# Shaping a minibinder against a MobA/VirD2-like nuclease domain

The target was a MobA/VirD2-like nuclease domain-containing protein from Eubacteriales.

Target sequence: MAITKILNIQESEGRNPTTHLKNALEYIQNPDKTEECVLVGGINCLPDTAFEQMEETKNIFNKTGKRQGYHVIISFSPEEKVSAEQAIYVLEHFAKDVLGEDYEAVYAVHTDREHMHGHLIWNSVSMTTGKKYNSPKGNWKNHLQPIEIIWR

Starting minibinder: SDEILRQFFRKLRSDMEKAAVDYLEIKKENGGLSAEEVEKLEKLLYEVYEPVAEEYYEKYGLDEKIMEHSYRILARLLIN

Every structure and binding effect described here was predicted by computer, not measured.

## Facing the target's T57 and F61

The first variant carried H69Y in the binder's helix 3, where the histidine lay against the target's E56, T57 and I60 and hydrogen-bonded to T57. It was a far poorer predicted binder than the starting design. The complex could not be modelled reliably, so it is only a guess that the larger ring fitted badly.

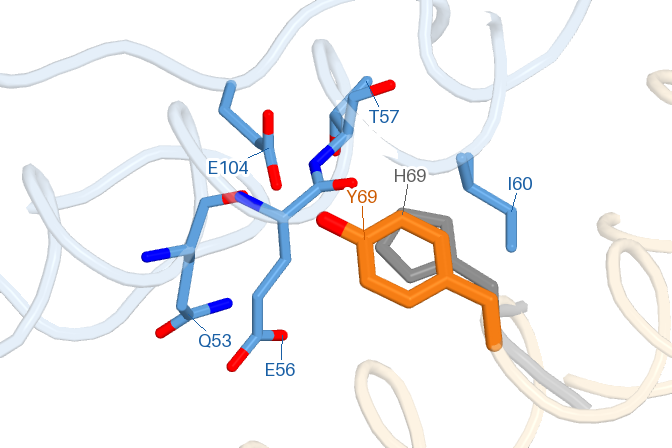
H69Y laid onto the earlier design's pose, with the old side chain in gray, the new one in orange and target residues including E56, T57 and I60 in blue. The close-ups each come from a single predicted structure, whose polar contacts are dashed; only those that persist from model to model count as bonds in the text.

Next came L5H in helix 1, replacing a leucine that rested on the target's F61 and T128. This was expected to hurt badly. Again no trustworthy placement emerged, though a rigid, polar ring may be awkward in the space the leucine filled.

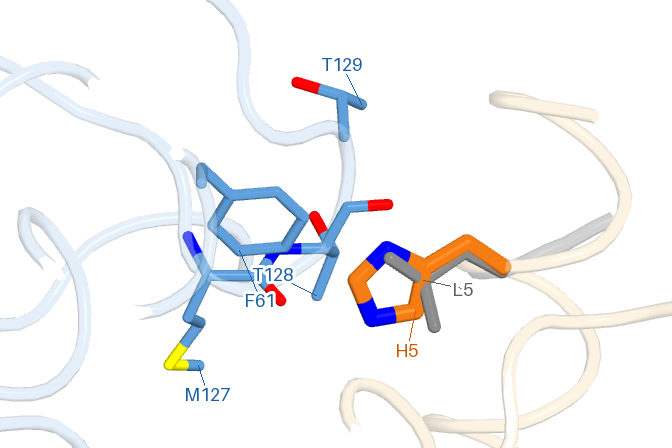
L5H laid onto the earlier design's pose, near the target's F61 and T128.

L5N swapped that same leucine for asparagine. The replacement was predicted to boost binding, and the variant became the running best. N5 gave up F61 but stayed against T128 and hydrogen-bonded to its backbone, suggesting that a compact amide suits the edge of this target loop. Elsewhere, the binder's R6 settled against the target's D102, while R13 lost a hydrogen bond to the target's N44.

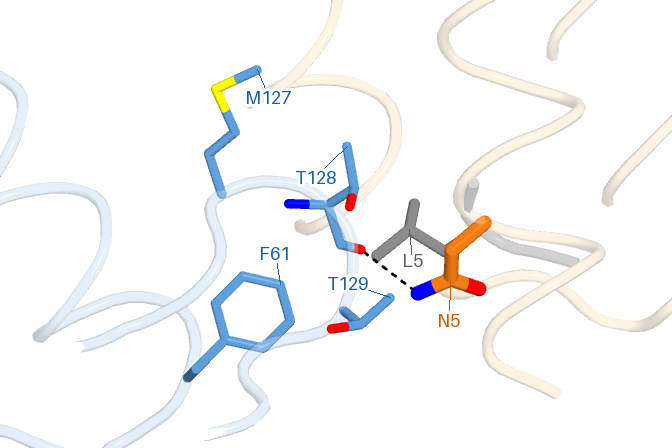
L5N beside the target's F61, M127, T128 and T129.

## The binder's middle helix

P51E/Y57K changed two residues in the binder's helix 2, neither in lasting contact with the target. The result was a better predicted binder, and both replacements joined L5N in the running best. The new residues also stayed clear of the target, and N5 even lost its hold on T128, so the contacts do not explain the gain. Removing a proline can steady a helix, but neither replacement was tried alone.

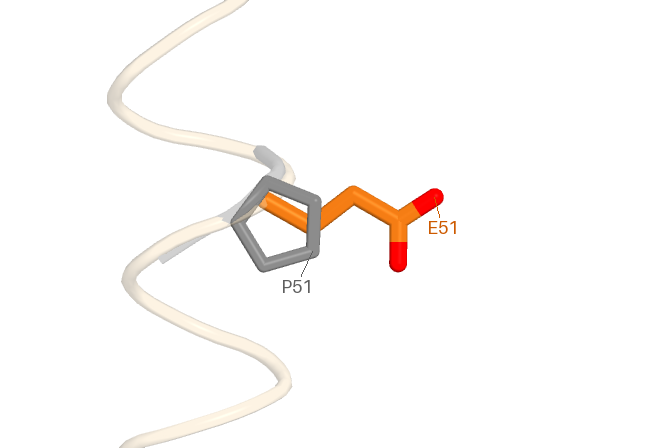
P51E, with no target residue close enough to be drawn.

## The end of helix 3 and the arginines of helix 1

Near the binder's C-terminus, L77 nestled against the target loop formed by N44, C45 and L46. L77F was predicted to diminish binding sharply. The phenylalanine kept only C45, probably because a broad, flat ring could not follow the loop as leucine did.

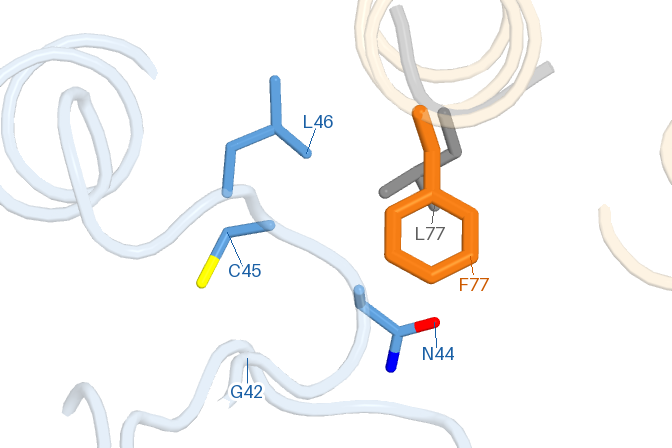
L77F beside the target's N44, C45 and L46.

R13H/H69Y replaced both an arginine that formed a salt bridge with the target's E101 and the histidine bonded to the target's T57. Together they were expected to hurt a great deal. H13 no longer reached the target. Y69, this time in a usable model, kept the histidine's partners and added hydrogen bonds to the backbone of the target's Q53 and T57. Extra bonds were evidently no guarantee of improvement, and the blame cannot be divided, although H69Y had already fared badly alone.

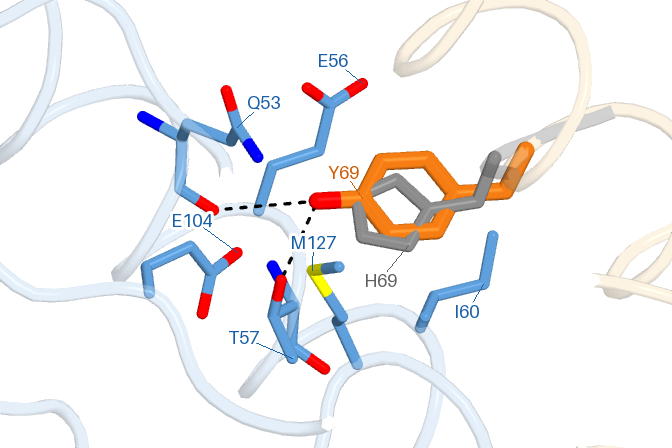
H69Y from the R13H/H69Y variant, with the target's Q53, E56, T57 and I60.

In R6T/R10Y, two more helix 1 arginines were exchanged. R6 had formed a salt bridge with the target's D102 and touched T129, while R10 only grazed E101. This variant was a much poorer predicted binder. T6 hydrogen-bonded to the target's T128, Y10 lay against E101 and bonded to D102, and the binder's R76 lost its hydrogen bond to the target's Q53. The neutral contacts apparently could not make up for removing positive charge beside an acidic loop.

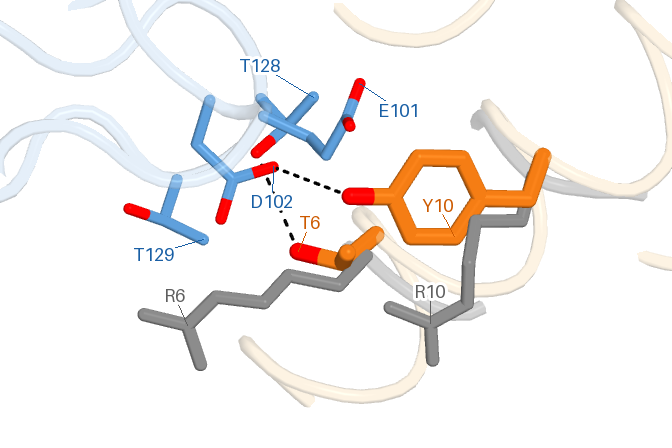
R6T/R10Y near the target's E101, D102, T128 and T129.

L77A trimmed the leucine on the target's N44–L46 loop to a methyl group. It was predicted to diminish binding. Alanine made no persistent contact, so it was presumably too short to cover the loop.

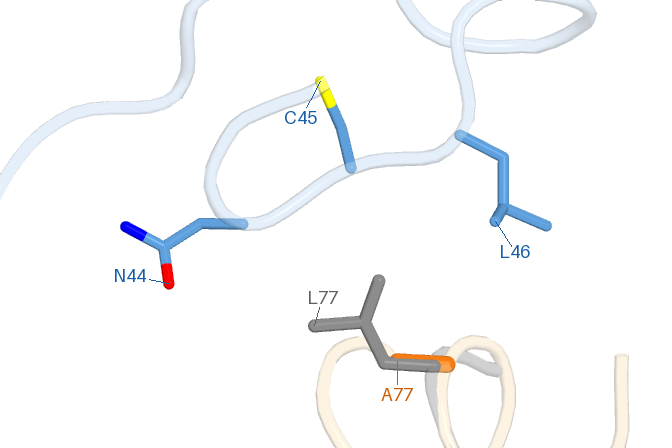
L77A opposite the target's N44, C45 and L46.

L77K offered that loop a long, charged side chain in place of the leucine. This was expected to hurt as well. Lysine only brushed the target's G42, N44, C45 and L46, suggesting that length is of little use when the tip prefers water. The binder's N5 regained its bond to the T128 backbone, without rescuing the variant.

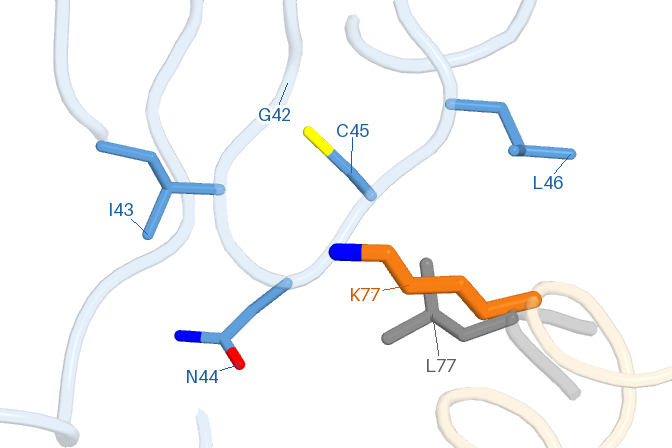
L77K alongside the target's G42, N44, C45 and L46.

R6Y changed just the arginine that paired with the target's D102 and touched T129. A poorer predicted binder resulted. Tyrosine spread across the target's D102, T128 and T129, and N5 again bonded to the T128 backbone, but the salt bridge was gone. Charge pairing seemed to matter more here than surface coverage.

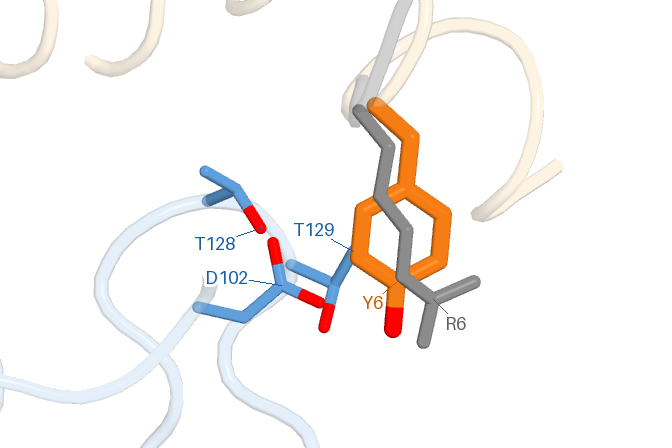
R6Y against the target's D102, T128 and T129.

With H69I, a branched hydrocarbon replaced the histidine that sat among the target's E56, T57 and I60. Binding was predicted to diminish steeply, and the binder could not be placed with any certainty. Isoleucine cannot make the side-chain hydrogen bond to T57, but tyrosine had also fared badly while able to, so histidine's shape probably counted too.

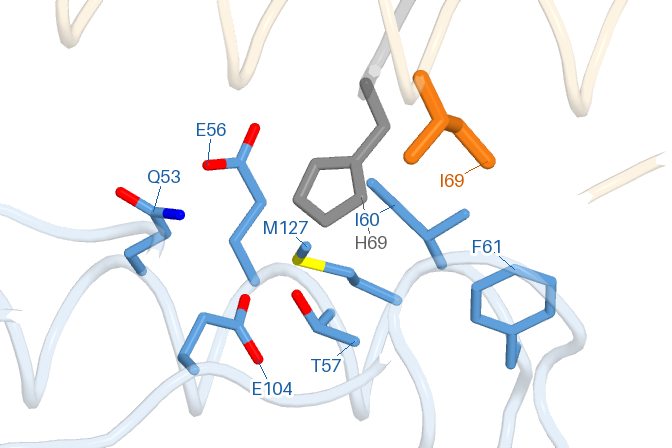
H69I laid onto the earlier design's pose, near the target's E56, T57 and I60.

R13E reversed the charge of an arginine paired with the target's E101. The replacement was expected to hurt. E13 made no sustained contact, as would be natural for one carboxylate facing another. The bond from N5 to the T128 backbone reappeared here too, so that bond alone was a poor guide to the outcome.

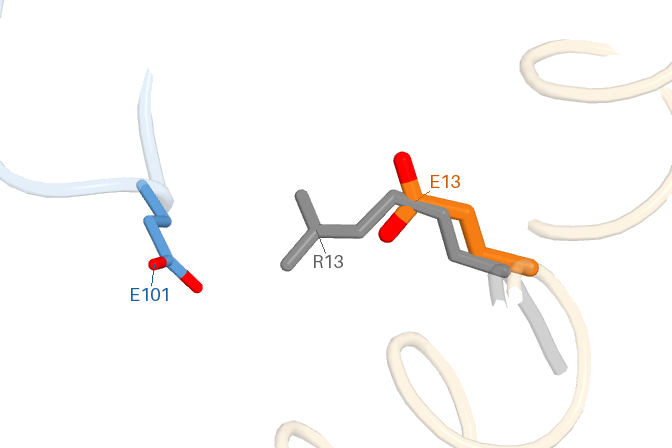
R13E opposite the target's E101.

## Around the target's M127 to K131

The binder's S70, in helix 3, only skimmed the target's M127. S70L was predicted to boost binding and was carried forward into the running best. Leucine pressed against both M127 and T128, while N5 recovered its contact and backbone hydrogen bond with T128. The larger, nonpolar side chain likely filled space that serine had left open beside the methionine.

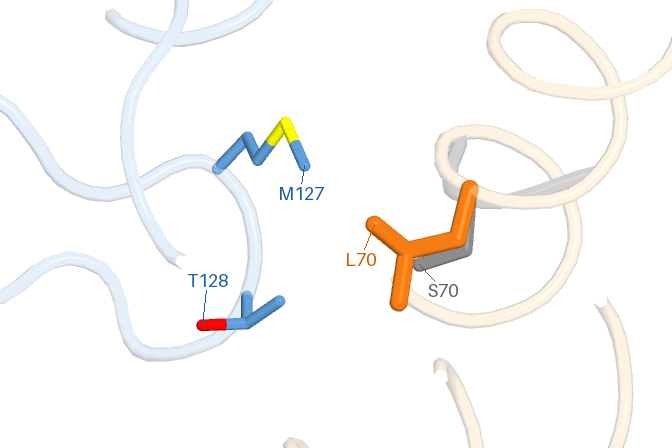
S70L next to the target's M127 and T128.

One helical turn along, I73 rested on the target's Q53 and M127. I73T made for a poorer predicted binder. Threonine had only glancing contact with the target's N44 and M127. The binder's R76 also shifted, leaving L46 and trading its hydrogen bond to Q53 for simple contact. A smaller, more polar residue probably left M127 less well covered.

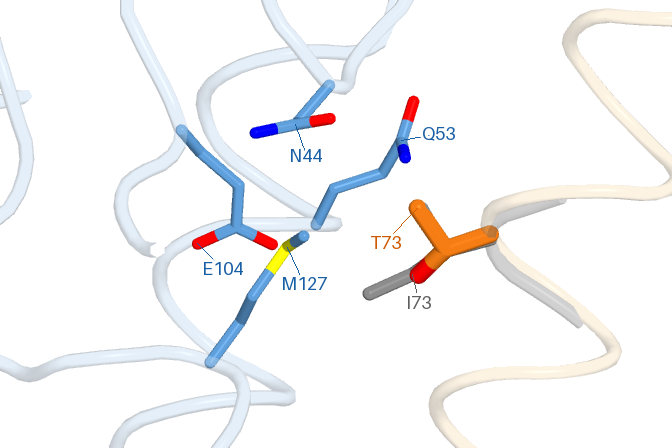
I73T among the target's N44, Q53 and M127.

At the start of helix 1, D2 touched the target's T129 and K131 and formed a salt bridge with the lysine. D2N was expected to hurt. Asparagine kept T129 but lost K131, and the binder's R76 came away from the target's L46. Since the two side chains are nearly the same shape, the missing negative charge is the likely cause.

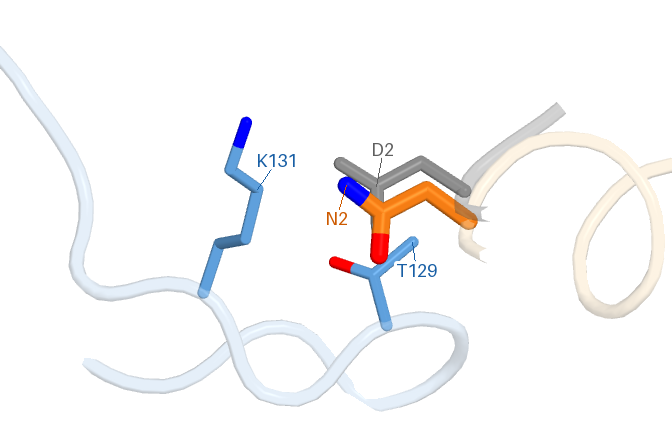
D2N near the target's T129 and K131.

## Along helices 3 and 1

L77M put methionine in place of the leucine on the target's N44–L46 loop. Predicted binding was essentially unchanged, and the running best kept leucine. Methionine maintained contact with N44, C45 and L46, which fits a site that accepts a medium-sized, flexible, nonpolar side chain.

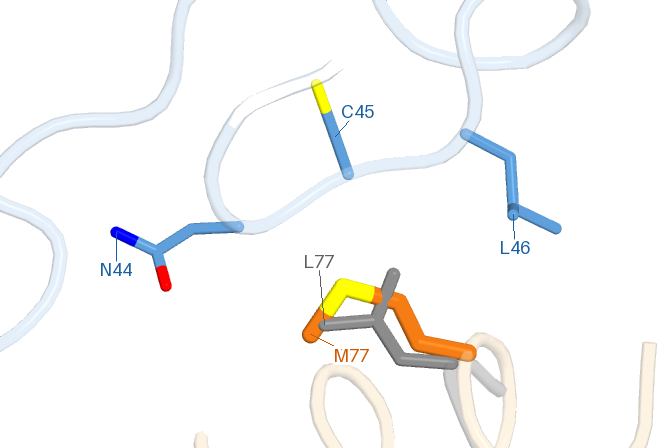
L77M beside the target's N44, C45 and L46.

R6Q/H69T altered both the arginine paired with the target's D102 and the histidine bonded to the target's T57. The combination was predicted to diminish binding greatly. Q6 touched T129 and held D102 through a hydrogen bond in place of the salt bridge, while T69 lost T57 and scarcely reached E56 and I60. Either loss could have contributed, as both positions had been sensitive to single replacements.

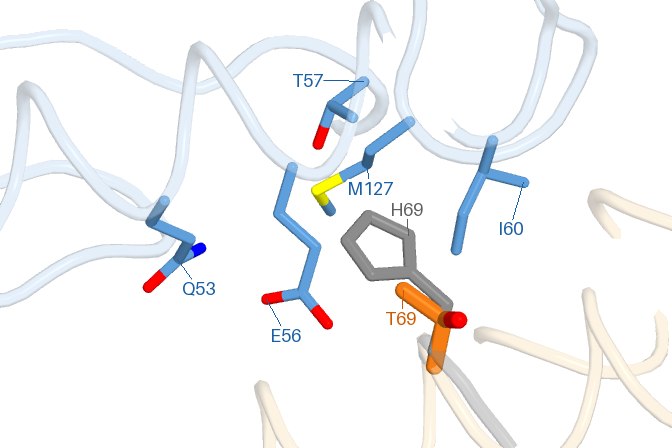
H69T from the R6Q/H69T variant, facing the target's E56, T57 and I60.

In the running best, R10 now formed a salt bridge with the target's E101. R10K was expected neither to help nor to hurt appreciably, and was not kept. Lysine made only faint contact with E101. Retaining a positive charge nearby may have been enough, especially with R13 available to the same glutamate.

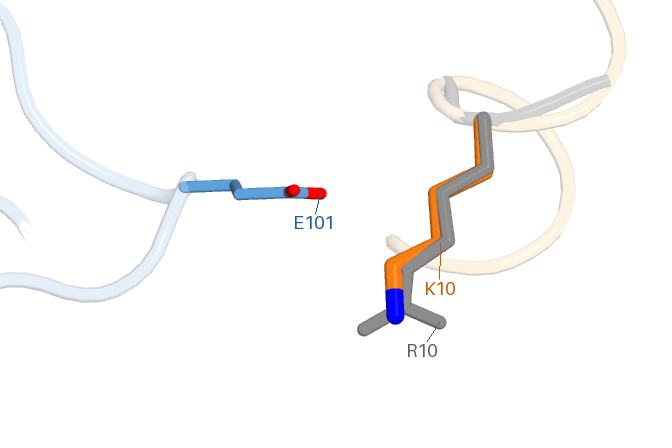
R10K near the target's E101.

K65S shortened a helix 3 lysine that lightly touched the target's I60. The variant was about as good a predicted binder as the running best, which stayed as it was. Serine's contact with I60 was similarly slight, suggesting that this position contributed little.

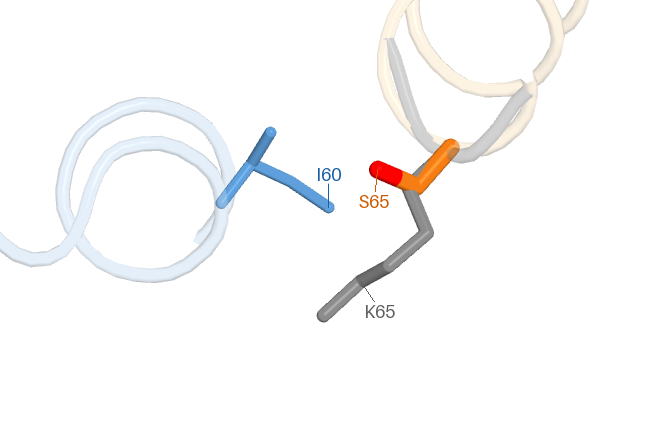
K65S near the target's I60.

## What this target wants

The best design overall carried L5N/P51E/Y57K/S70L. It was a far better predicted binder than the starting design, and its interface was modelled with confidence.

Final minibinder: SDEINRQFFRKLRSDMEKAAVDYLEIKKENGGLSAEEVEKLEKLLYEVYEEVAEEYKEKYGLDEKIMEHLYRILARLLIN

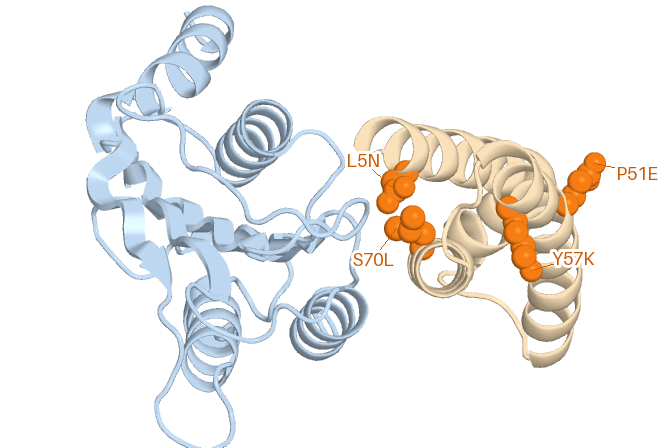
The final complex, with the target in pale blue, the binder in pale orange and the side chains that differ from the start as orange spheres.

The predictions favor a binder that grips with helices 1 and 3. On helix 3, they favor histidine at position 69, facing the target's E56, T57 and I60, and nonpolar residues around the target's M127, namely leucine at 70 and isoleucine at 73. Position 77 did best with leucine or methionine against the target's N44–L46 loop. The binder's F9, I66, R72, R76 and N80 also made contact in the final model, but were never varied.

On helix 1, the predictions favor complementary charges: aspartate at 2 for the target's K131, arginine at 6 for D102, and arginine at 13 for E101, with arginine or lysine at 10. At position 5, beside the target's T128, asparagine was preferred to leucine. The helix 2 pair P51E/Y57K was also favored, despite lying away from the interface.

The predictions argue against tyrosine or isoleucine at 69, histidine at 5, threonine at 73, and aromatic, tiny or charged residues at 77. They also discourage giving up the charges at 2, 6 and 13, even when a replacement appears to offer more contact.